The target is immunity protein BC_0921.

Target sequence: MKYPYSFEVLTNGKLVMRLPQEIKLMETFLGVEVSAFGDWILEEIHSVLNGKENYVVVNGNICGLEIRKDTTTVLDNLAEDGKGDFCEIETIELVDLIHIWQDKQKEFKKGKNKELK

Starting minibinder sequence: MTFLEIAKKYLKKLEEELDDDDIKEISIEAKPPSPNVRQIYALVILKNGEEIEDFFEVTRKDENQ

In silico complex, binder last:
């Protein structure tokens, strides 16, 4: 994994992943879009990595992806002030981040569900 | 991934996150705006009045587009 990361549980009980400034938008993408449709997103990324598709555009609740084989652009579709919030990440590293988040989120949900009972 | 597969995975996620007794309504729709776009919209209304909305859309483009 190229990027340093950590996990934090907010005071409202929500799990978040903390990432470097150059890919900080990934925190929102992982927490919102991957949490809802992570497996579908992985399928689309892999379709580009294996050459089945050349270019795939994804849009979710907040973020979009422009998926290319080498580099994926992550966009904040709610940024209205013209600053163009986006980041670029190696597409292979994006897959690693998604898996890391999904594994942690699964572990965290198991603990939370047990506490509620 | 087919619509049914996506919908099944989404419902599995809800089952892991929510108690069925807390759920008032579930609505899942797939109304893509064109043939090259696939899309899902989900709305979950909880008995306490909270709402969970999820939207996802995929557009596949040719290399020359």

All structures here are predicted, and every statement about binding is computed from their interfaces rather than measured.

## Mutant 1: E17N/D54N/F56N

What E17N/D54N/F56N does, basically, is reduce predicted binding sharply. In the starting design, binder Phe56 lies among target Phe37, Trp40, Ile41 and Val58, Asp54 hydrogen-bonds to target Asn61, and Glu17 pairs with target Lys109. The mutant cannot be placed reliably on the target. A small polar asparagine in that hydrophobic patch is a plausible cause, although the substitutions are not tested separately. The starting sequence remains the working design.

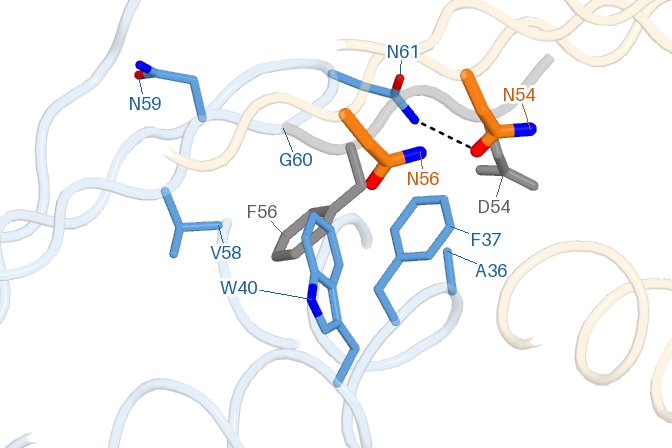
F56N and D54N near target Phe37, Trp40 and Asn61, with old side chains gray, new ones orange and target residues blue. The close-ups each come from a single predicted structure, whose polar contacts are dashed; the text follows the consensus of the predictions, so the two can differ.

## Mutant 2: K13R/F55V

If we introduce K13R/F55V, we see roughly steady predicted binding. On helix 1, Arg13 touches target Ser35 and Ala36 as lysine does, adding a hydrogen bond to the Ser35 backbone. On strand 3, Val55 rests against target Asn61 instead of Gly60 but keeps its backbone hydrogen bonds, which may explain the tolerance. Neither substitution is kept.

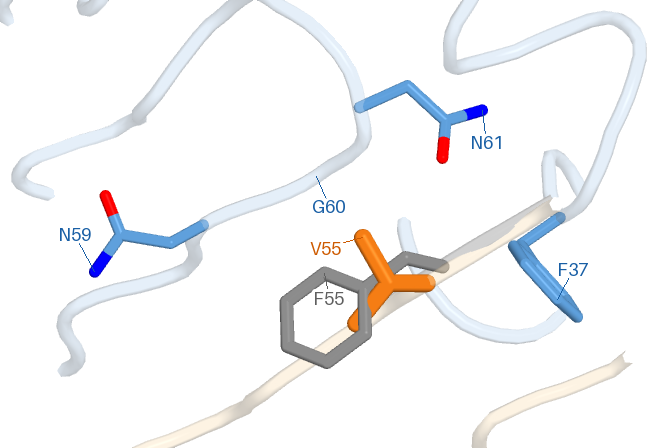
F55V beside target Asn59, Gly60 and Asn61.

## Mutant 3: K13Y/V58A

The model says K13Y/V58A strengthens the interface. Tyr13 meets the same target residues as lysine, Ser35 and Ala36, and its ring may offer them a broader, more rigid surface. Binder Val58 touches target Trp40, Glu44 and Val58, whereas alanine reaches only Glu44. The contacts alone do not explain the gain, and neither substitution can take sole credit. Both enter the working design.

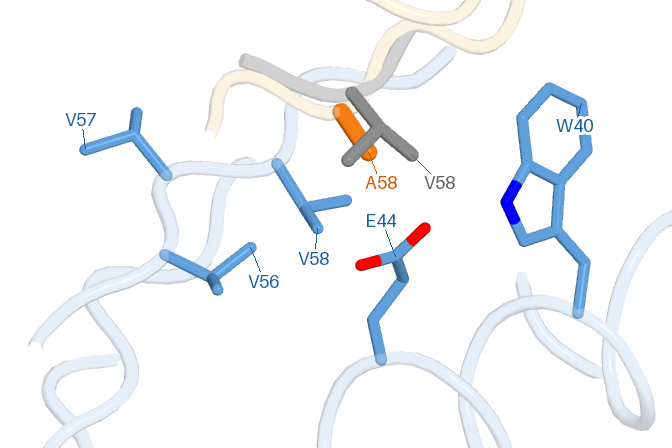
V58A near target Trp40, Glu44 and Val58.

## Mutant 4: F55Y/F56M/D62G

F55Y/F56M/D62G is predicted to favor complex formation. Met56 keeps phenylalanine's contacts with target Phe37, Trp40, Ile41 and Val58, and its flexible hydrophobic chain may fit them more comfortably. Binder Tyr55 bonds to target Asn61 through the backbone, while Gly62, in the loop after strand 3, only grazes the target, as aspartate does. Elsewhere, binder Ala58 gains contact with target Trp40, though binder Arg60 loses its salt bridge to target Glu44. All three substitutions are carried forward, their separate contributions unknown.

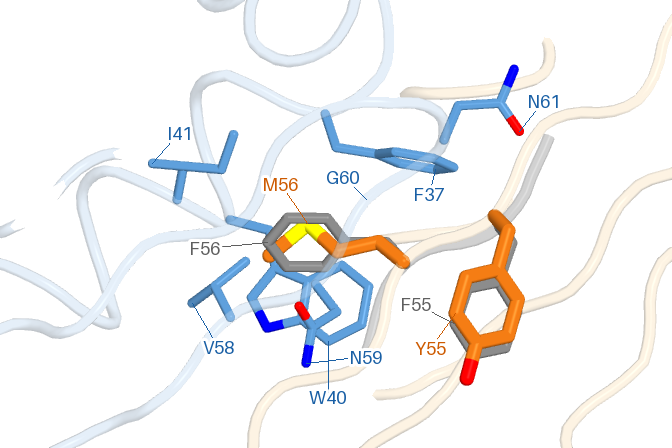
F56M and F55Y with target Phe37, Trp40, Ile41, Val58 and Asn61.

## Mutant 5: E53S/E57H/T59I

The predicted effect of E53S/E57H/T59I is to reduce binding. These strand 3 positions keep their backbone hydrogen bonds to target Asn61, Asn59 and Val57, respectively, and His57 even adds packing and a hydrogen bond with Asn59. The contacts therefore leave the loss unexplained, and show that an added hydrogen bond does not guarantee improvement. The working design stands.

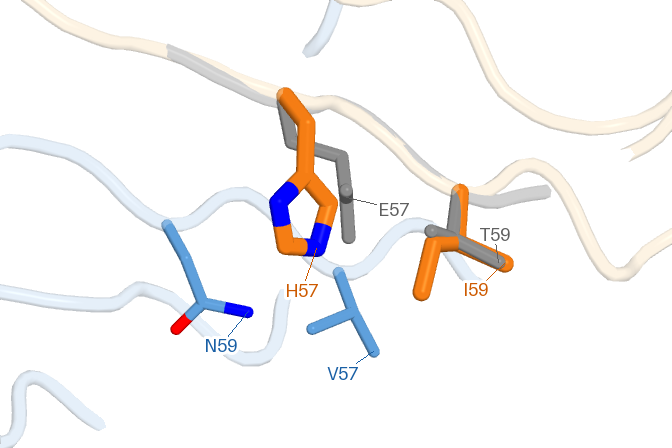
E57H and T59I opposite target Val57 and Asn59.

## Mutant 6: Y10W/R38N/E57V

With Y10W/R38N/E57V, we see much looser binding in the model. Arg38, on binder strand 2, lies against target Trp40 and forms salt bridges with target Glu43 and Glu44. The short, neutral asparagine hardly reaches this acidic surface. Trp10 retains tyrosine's contact with target Phe37, and Val57 retains the backbone bond to target Asn59. Losing arginine is thus the most visible explanation, though the others may contribute. The mutant is set aside.

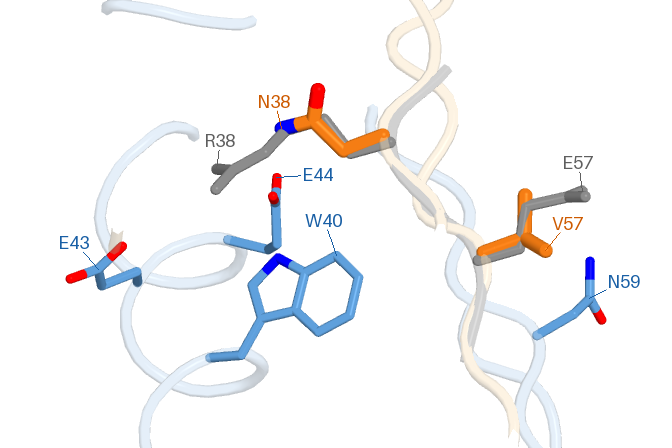
E57V and R38N with target Trp40, Glu43, Glu44 and Asn59.

## Mutant 7: E16P/R38K

According to the model, E16P/R38K greatly weakens the interface, and no dependable bound arrangement emerges. Binder Glu16 normally forms a salt bridge with target Lys109. Proline removes that charge and, lacking a backbone amide hydrogen, may disrupt helix 1. Lys38 remains positive but lacks the flat guanidinium group that could suit target Trp40. Either change could be responsible, and neither is kept.

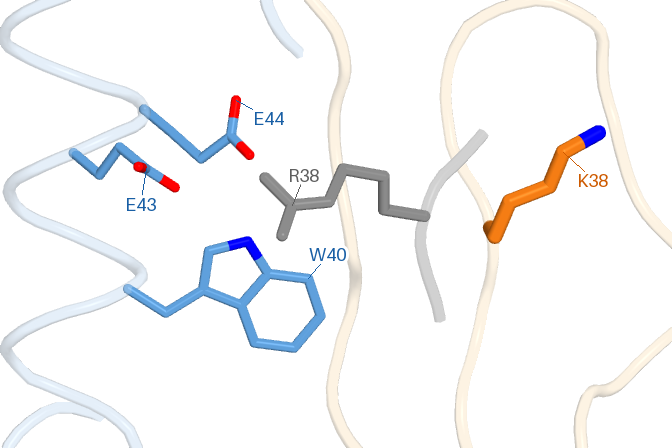
R38K laid onto the working design's pose, near target Trp40, Glu43 and Glu44.

## Mutant 8: I6W/E57L

I6W/E57L is expected to disfavor complex formation. On helix 1, Ile6 contacts target Phe37 and Trp40. Tryptophan keeps Phe37 and hydrogen-bonds to the backbone of target Ala36, but gives up Trp40. Binder Tyr10 also loses target Phe37, and binder Met1 no longer packs against target Glu43, suggesting that the bulky ring displaces its neighbors. Leu57 preserves the backbone bond to target Asn59, though it may share the blame. The working design is unchanged.

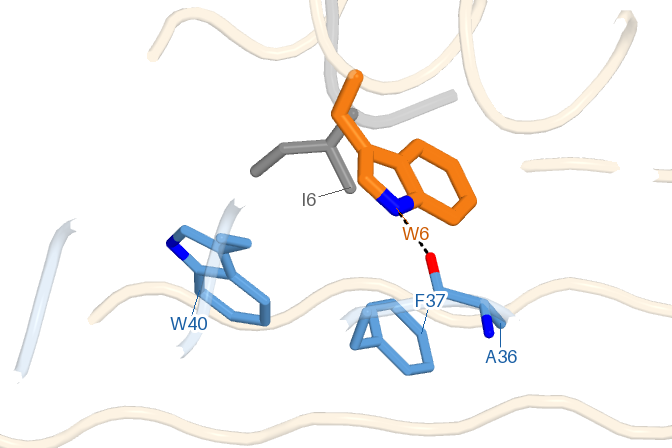
I6W beside target Ala36, Phe37 and Trp40.

## Mutant 9: K61Y/E63P

In essence, K61Y/E63P boosts predicted binding. At the end of strand 3, Tyr61 keeps lysine's packing and backbone pairing with target Tyr55, loses contact with target Val57, and adds a backbone bond to target Asn54. Where Glu63 only brushes Asn54, Pro63 bonds to it through the backbone and rests on target Lys52. Together they appear to extend the strand pairing, perhaps helped by proline stiffening the loop. Both join the working design.

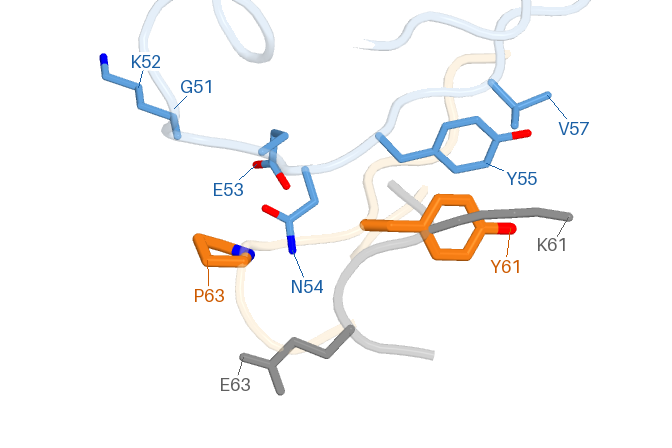
K61Y and E63P along target Lys52, Asn54 and Tyr55.

## Mutant 10: Y55W/A58H

If we introduce Y55W/A58H, the prediction is looser binding. Trp55 keeps the backbone bonds to target Asn61 and adds contact with target Asn59. His58 reaches target Ile41 and Val58 as well as alanine's partners, Trp40 and Glu44, while binder Arg60 loses contact with target Val56. Crowding at position 58 is a reasonable inference, consistent with the gain when alanine replaces valine in mutant 3, but it is not isolated. We keep neither substitution.

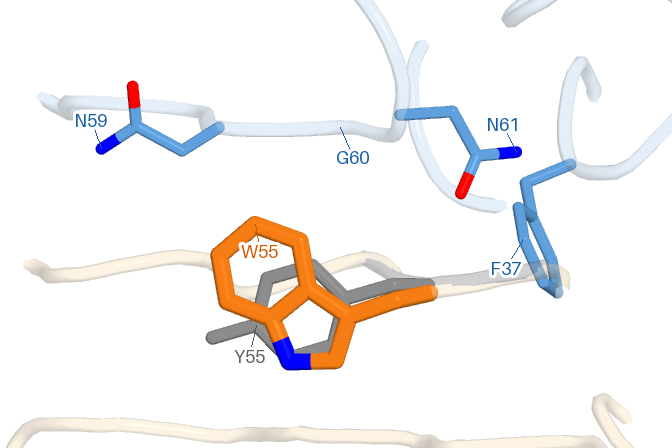
Y55W near target Asn59, Gly60 and Asn61.

## Mutant 11: E17D/Y61F

The model says E17D/Y61F leaves the interface about as strong as before. Phe61 reproduces tyrosine's backbone bonds and its packing against target Tyr55, so the hydroxyl seems dispensable. The shorter Asp17 loses the salt bridge to target Lys109, perhaps at little cost because binder Glu16 also pairs with that lysine. The working design retains Glu17 and Tyr61.

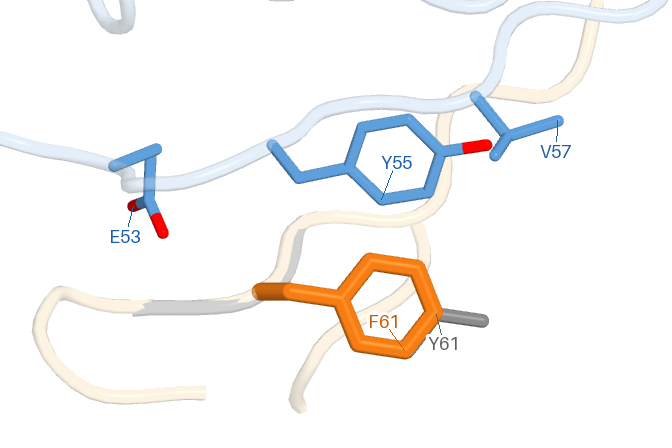
Y61F beside target Glu53, Tyr55 and Val57.

## Mutant 12: I40R/E57I

I40R/E57I is predicted to disfavor complex formation strongly. On strand 2, Ile40 sits against both target Phe37 and Trp40, whereas arginine touches only Trp40. A long, charged side chain probably suits this hydrophobic site poorly. Ile57 keeps the backbone bond to target Asn59, but every replacement of binder Glu57 so far accompanies a loss, so it cannot be cleared. Both are discarded.

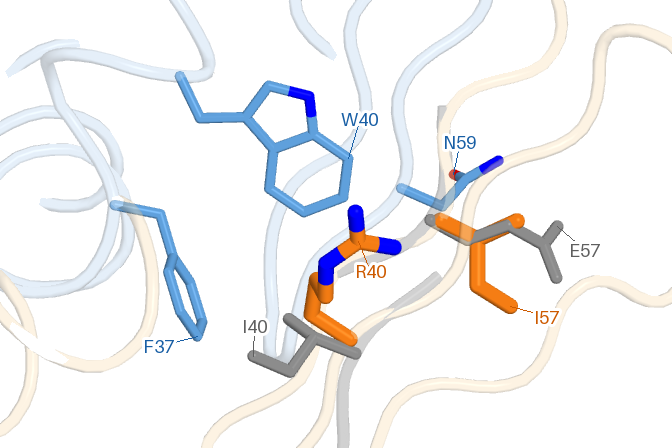
E57I and I40R with target Phe37, Trp40 and Asn59.

## Mutant 13: E16F/Y55W

What E16F/Y55W does is cut predicted binding severely, leaving the binder's placement uncertain. Phenylalanine cannot replace the salt bridge from Glu16 to target Lys109. Tryptophan enlarges the binder ring beside target Gly60, but mutant 10 carries the same substitution and still docks. Suspicion therefore falls more on position 16, or on the combination. The working design stays as it is.

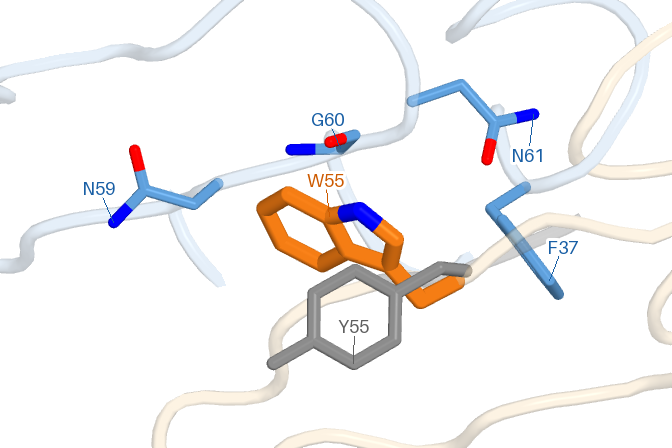
Y55W laid onto the working design's pose, near target Asn59, Gly60 and Asn61.

## Mutant 14: E17H/D54Y

On introducing E17H/D54Y, we see far looser modelled binding. Binder Asp54 contacts target Phe37 and hydrogen-bonds to target Asn61; the larger tyrosine gives up both and meets target Ala36 instead. His17 scarcely reaches target Lys109, glutamate's salt-bridge partner. Since mutant 11 tolerates losing that bridge, D54Y is the likelier cause. Neither substitution is adopted.

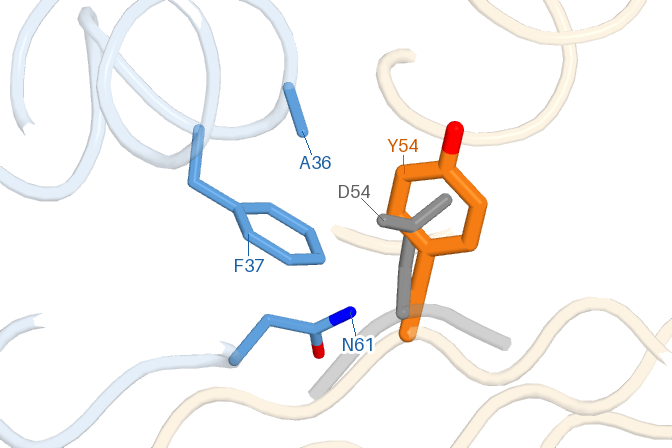
D54Y among target Ala36, Phe37 and Asn61.

## Mutant 15: K9H/E16W

The model indicates that K9H/E16W weakens the interface drastically, and it finds no trustworthy docking. In the working design, Lys9 pairs with target Asp39 and Glu16 with target Lys109. A mostly neutral histidine and an uncharged tryptophan would remove attractions that may position helix 1. Each Glu16 replacement so far accompanies a large loss, though always alongside another substitution. The mutant is dropped.

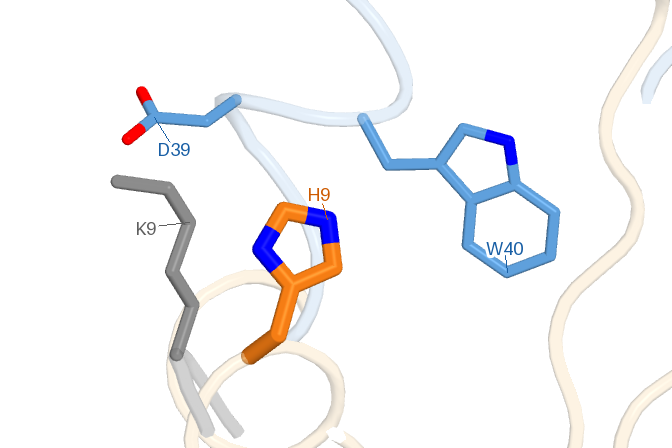
K9H laid onto the working design's pose, beside target Asp39 and Trp40.

## Mutant 16: L4F/K8R/S34T

L4F/K8R/S34T is expected to leave complex formation essentially unaffected. Binder positions 4 and 8 lie on helix 1 and position 34 in a loop, and none makes lasting contact with the target before or after substitution. That presumably explains the neutral outcome. The working design keeps its existing residues.

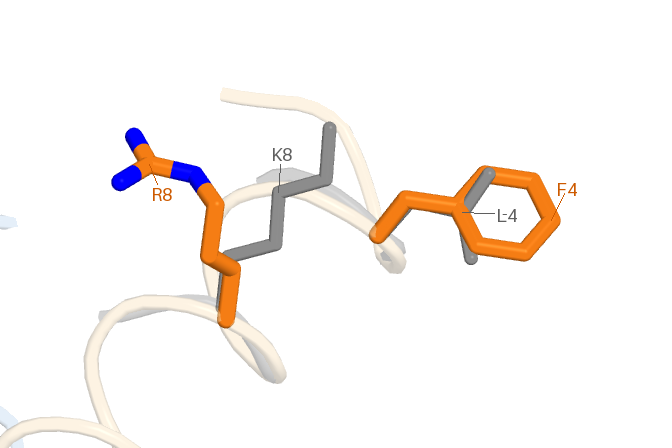
L4F and K8R, with no target residue close enough to be drawn.

## Mutant 17: K9N/Y55W/E57R

Basically, K9N/Y55W/E57R leaves predicted binding about where it was. Asn9 loses lysine's salt bridge to target Asp39. Trp55 spreads beyond target Gly60 onto Asn59 and Asn61, Arg57 keeps the backbone bond to Asn59, and binder Tyr10 gains contact with target Ala36. Gains may offset losses, but Lys9 and Glu57 appear replaceable in this combination, which adds to the suspicion on position 16 in mutants 13 and 15. The substitutions are not carried forward.

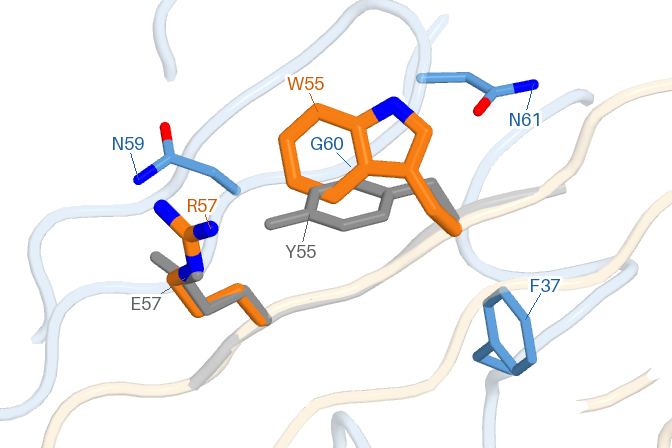
Y55W and E57R near target Asn59, Gly60 and Asn61.

## What the target wants

The best design is mutant 9, which carries K13Y/F55Y/F56M/V58A/K61Y/D62G/E63P relative to the start. It is predicted to bind far better than the starting design, and its interface is modelled with confidence.

Final sequence: MTFLEIAKKYLKYLEEELDDDDIKEISIEAKPPSPNVRQIYALVILKNGEEIEDYMEATRYGPNQ

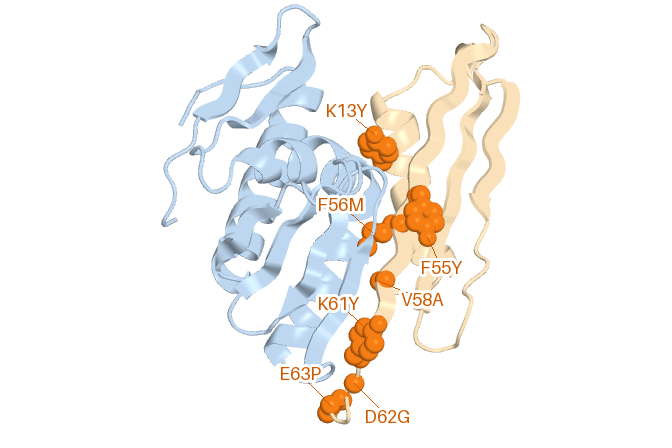
The whole final complex, with the target pale blue, the binder pale orange and side chains that differ from the start as orange spheres.

The predictions favor a binder that covers target Phe37 and Trp40 with hydrophobic side chains, here Ile6, Tyr10, Ile40 and Met56, with a small residue at position 58 and Tyr13 over target Ser35 and Ala36. Alongside this patch, binder positions 55, 57, 59 and 61 pair through their backbones with the target segment from Asn54 to Asn61. An aromatic residue at 61, followed by Gly62 and Pro63, suits the end of that pairing.

Around the edge, the predictions favor complementary polar groups: binder Arg38 by target Trp40 and Glu43, binder Glu16 by target Lys109, and binder Asp54 by target Asn61. The salt bridges from binder Lys9 and Glu17 appear more expendable.

Because the substitutions come in groups, the warnings are inferences. The predictions argue against polar or charged residues at binder positions 40 and 56, bulky rings at 6, 54 and 58, and replacing Glu16 or Arg38. Hydrophobic residues at 57 also deserve caution, since they appear only in mutants predicted to bind more weakly.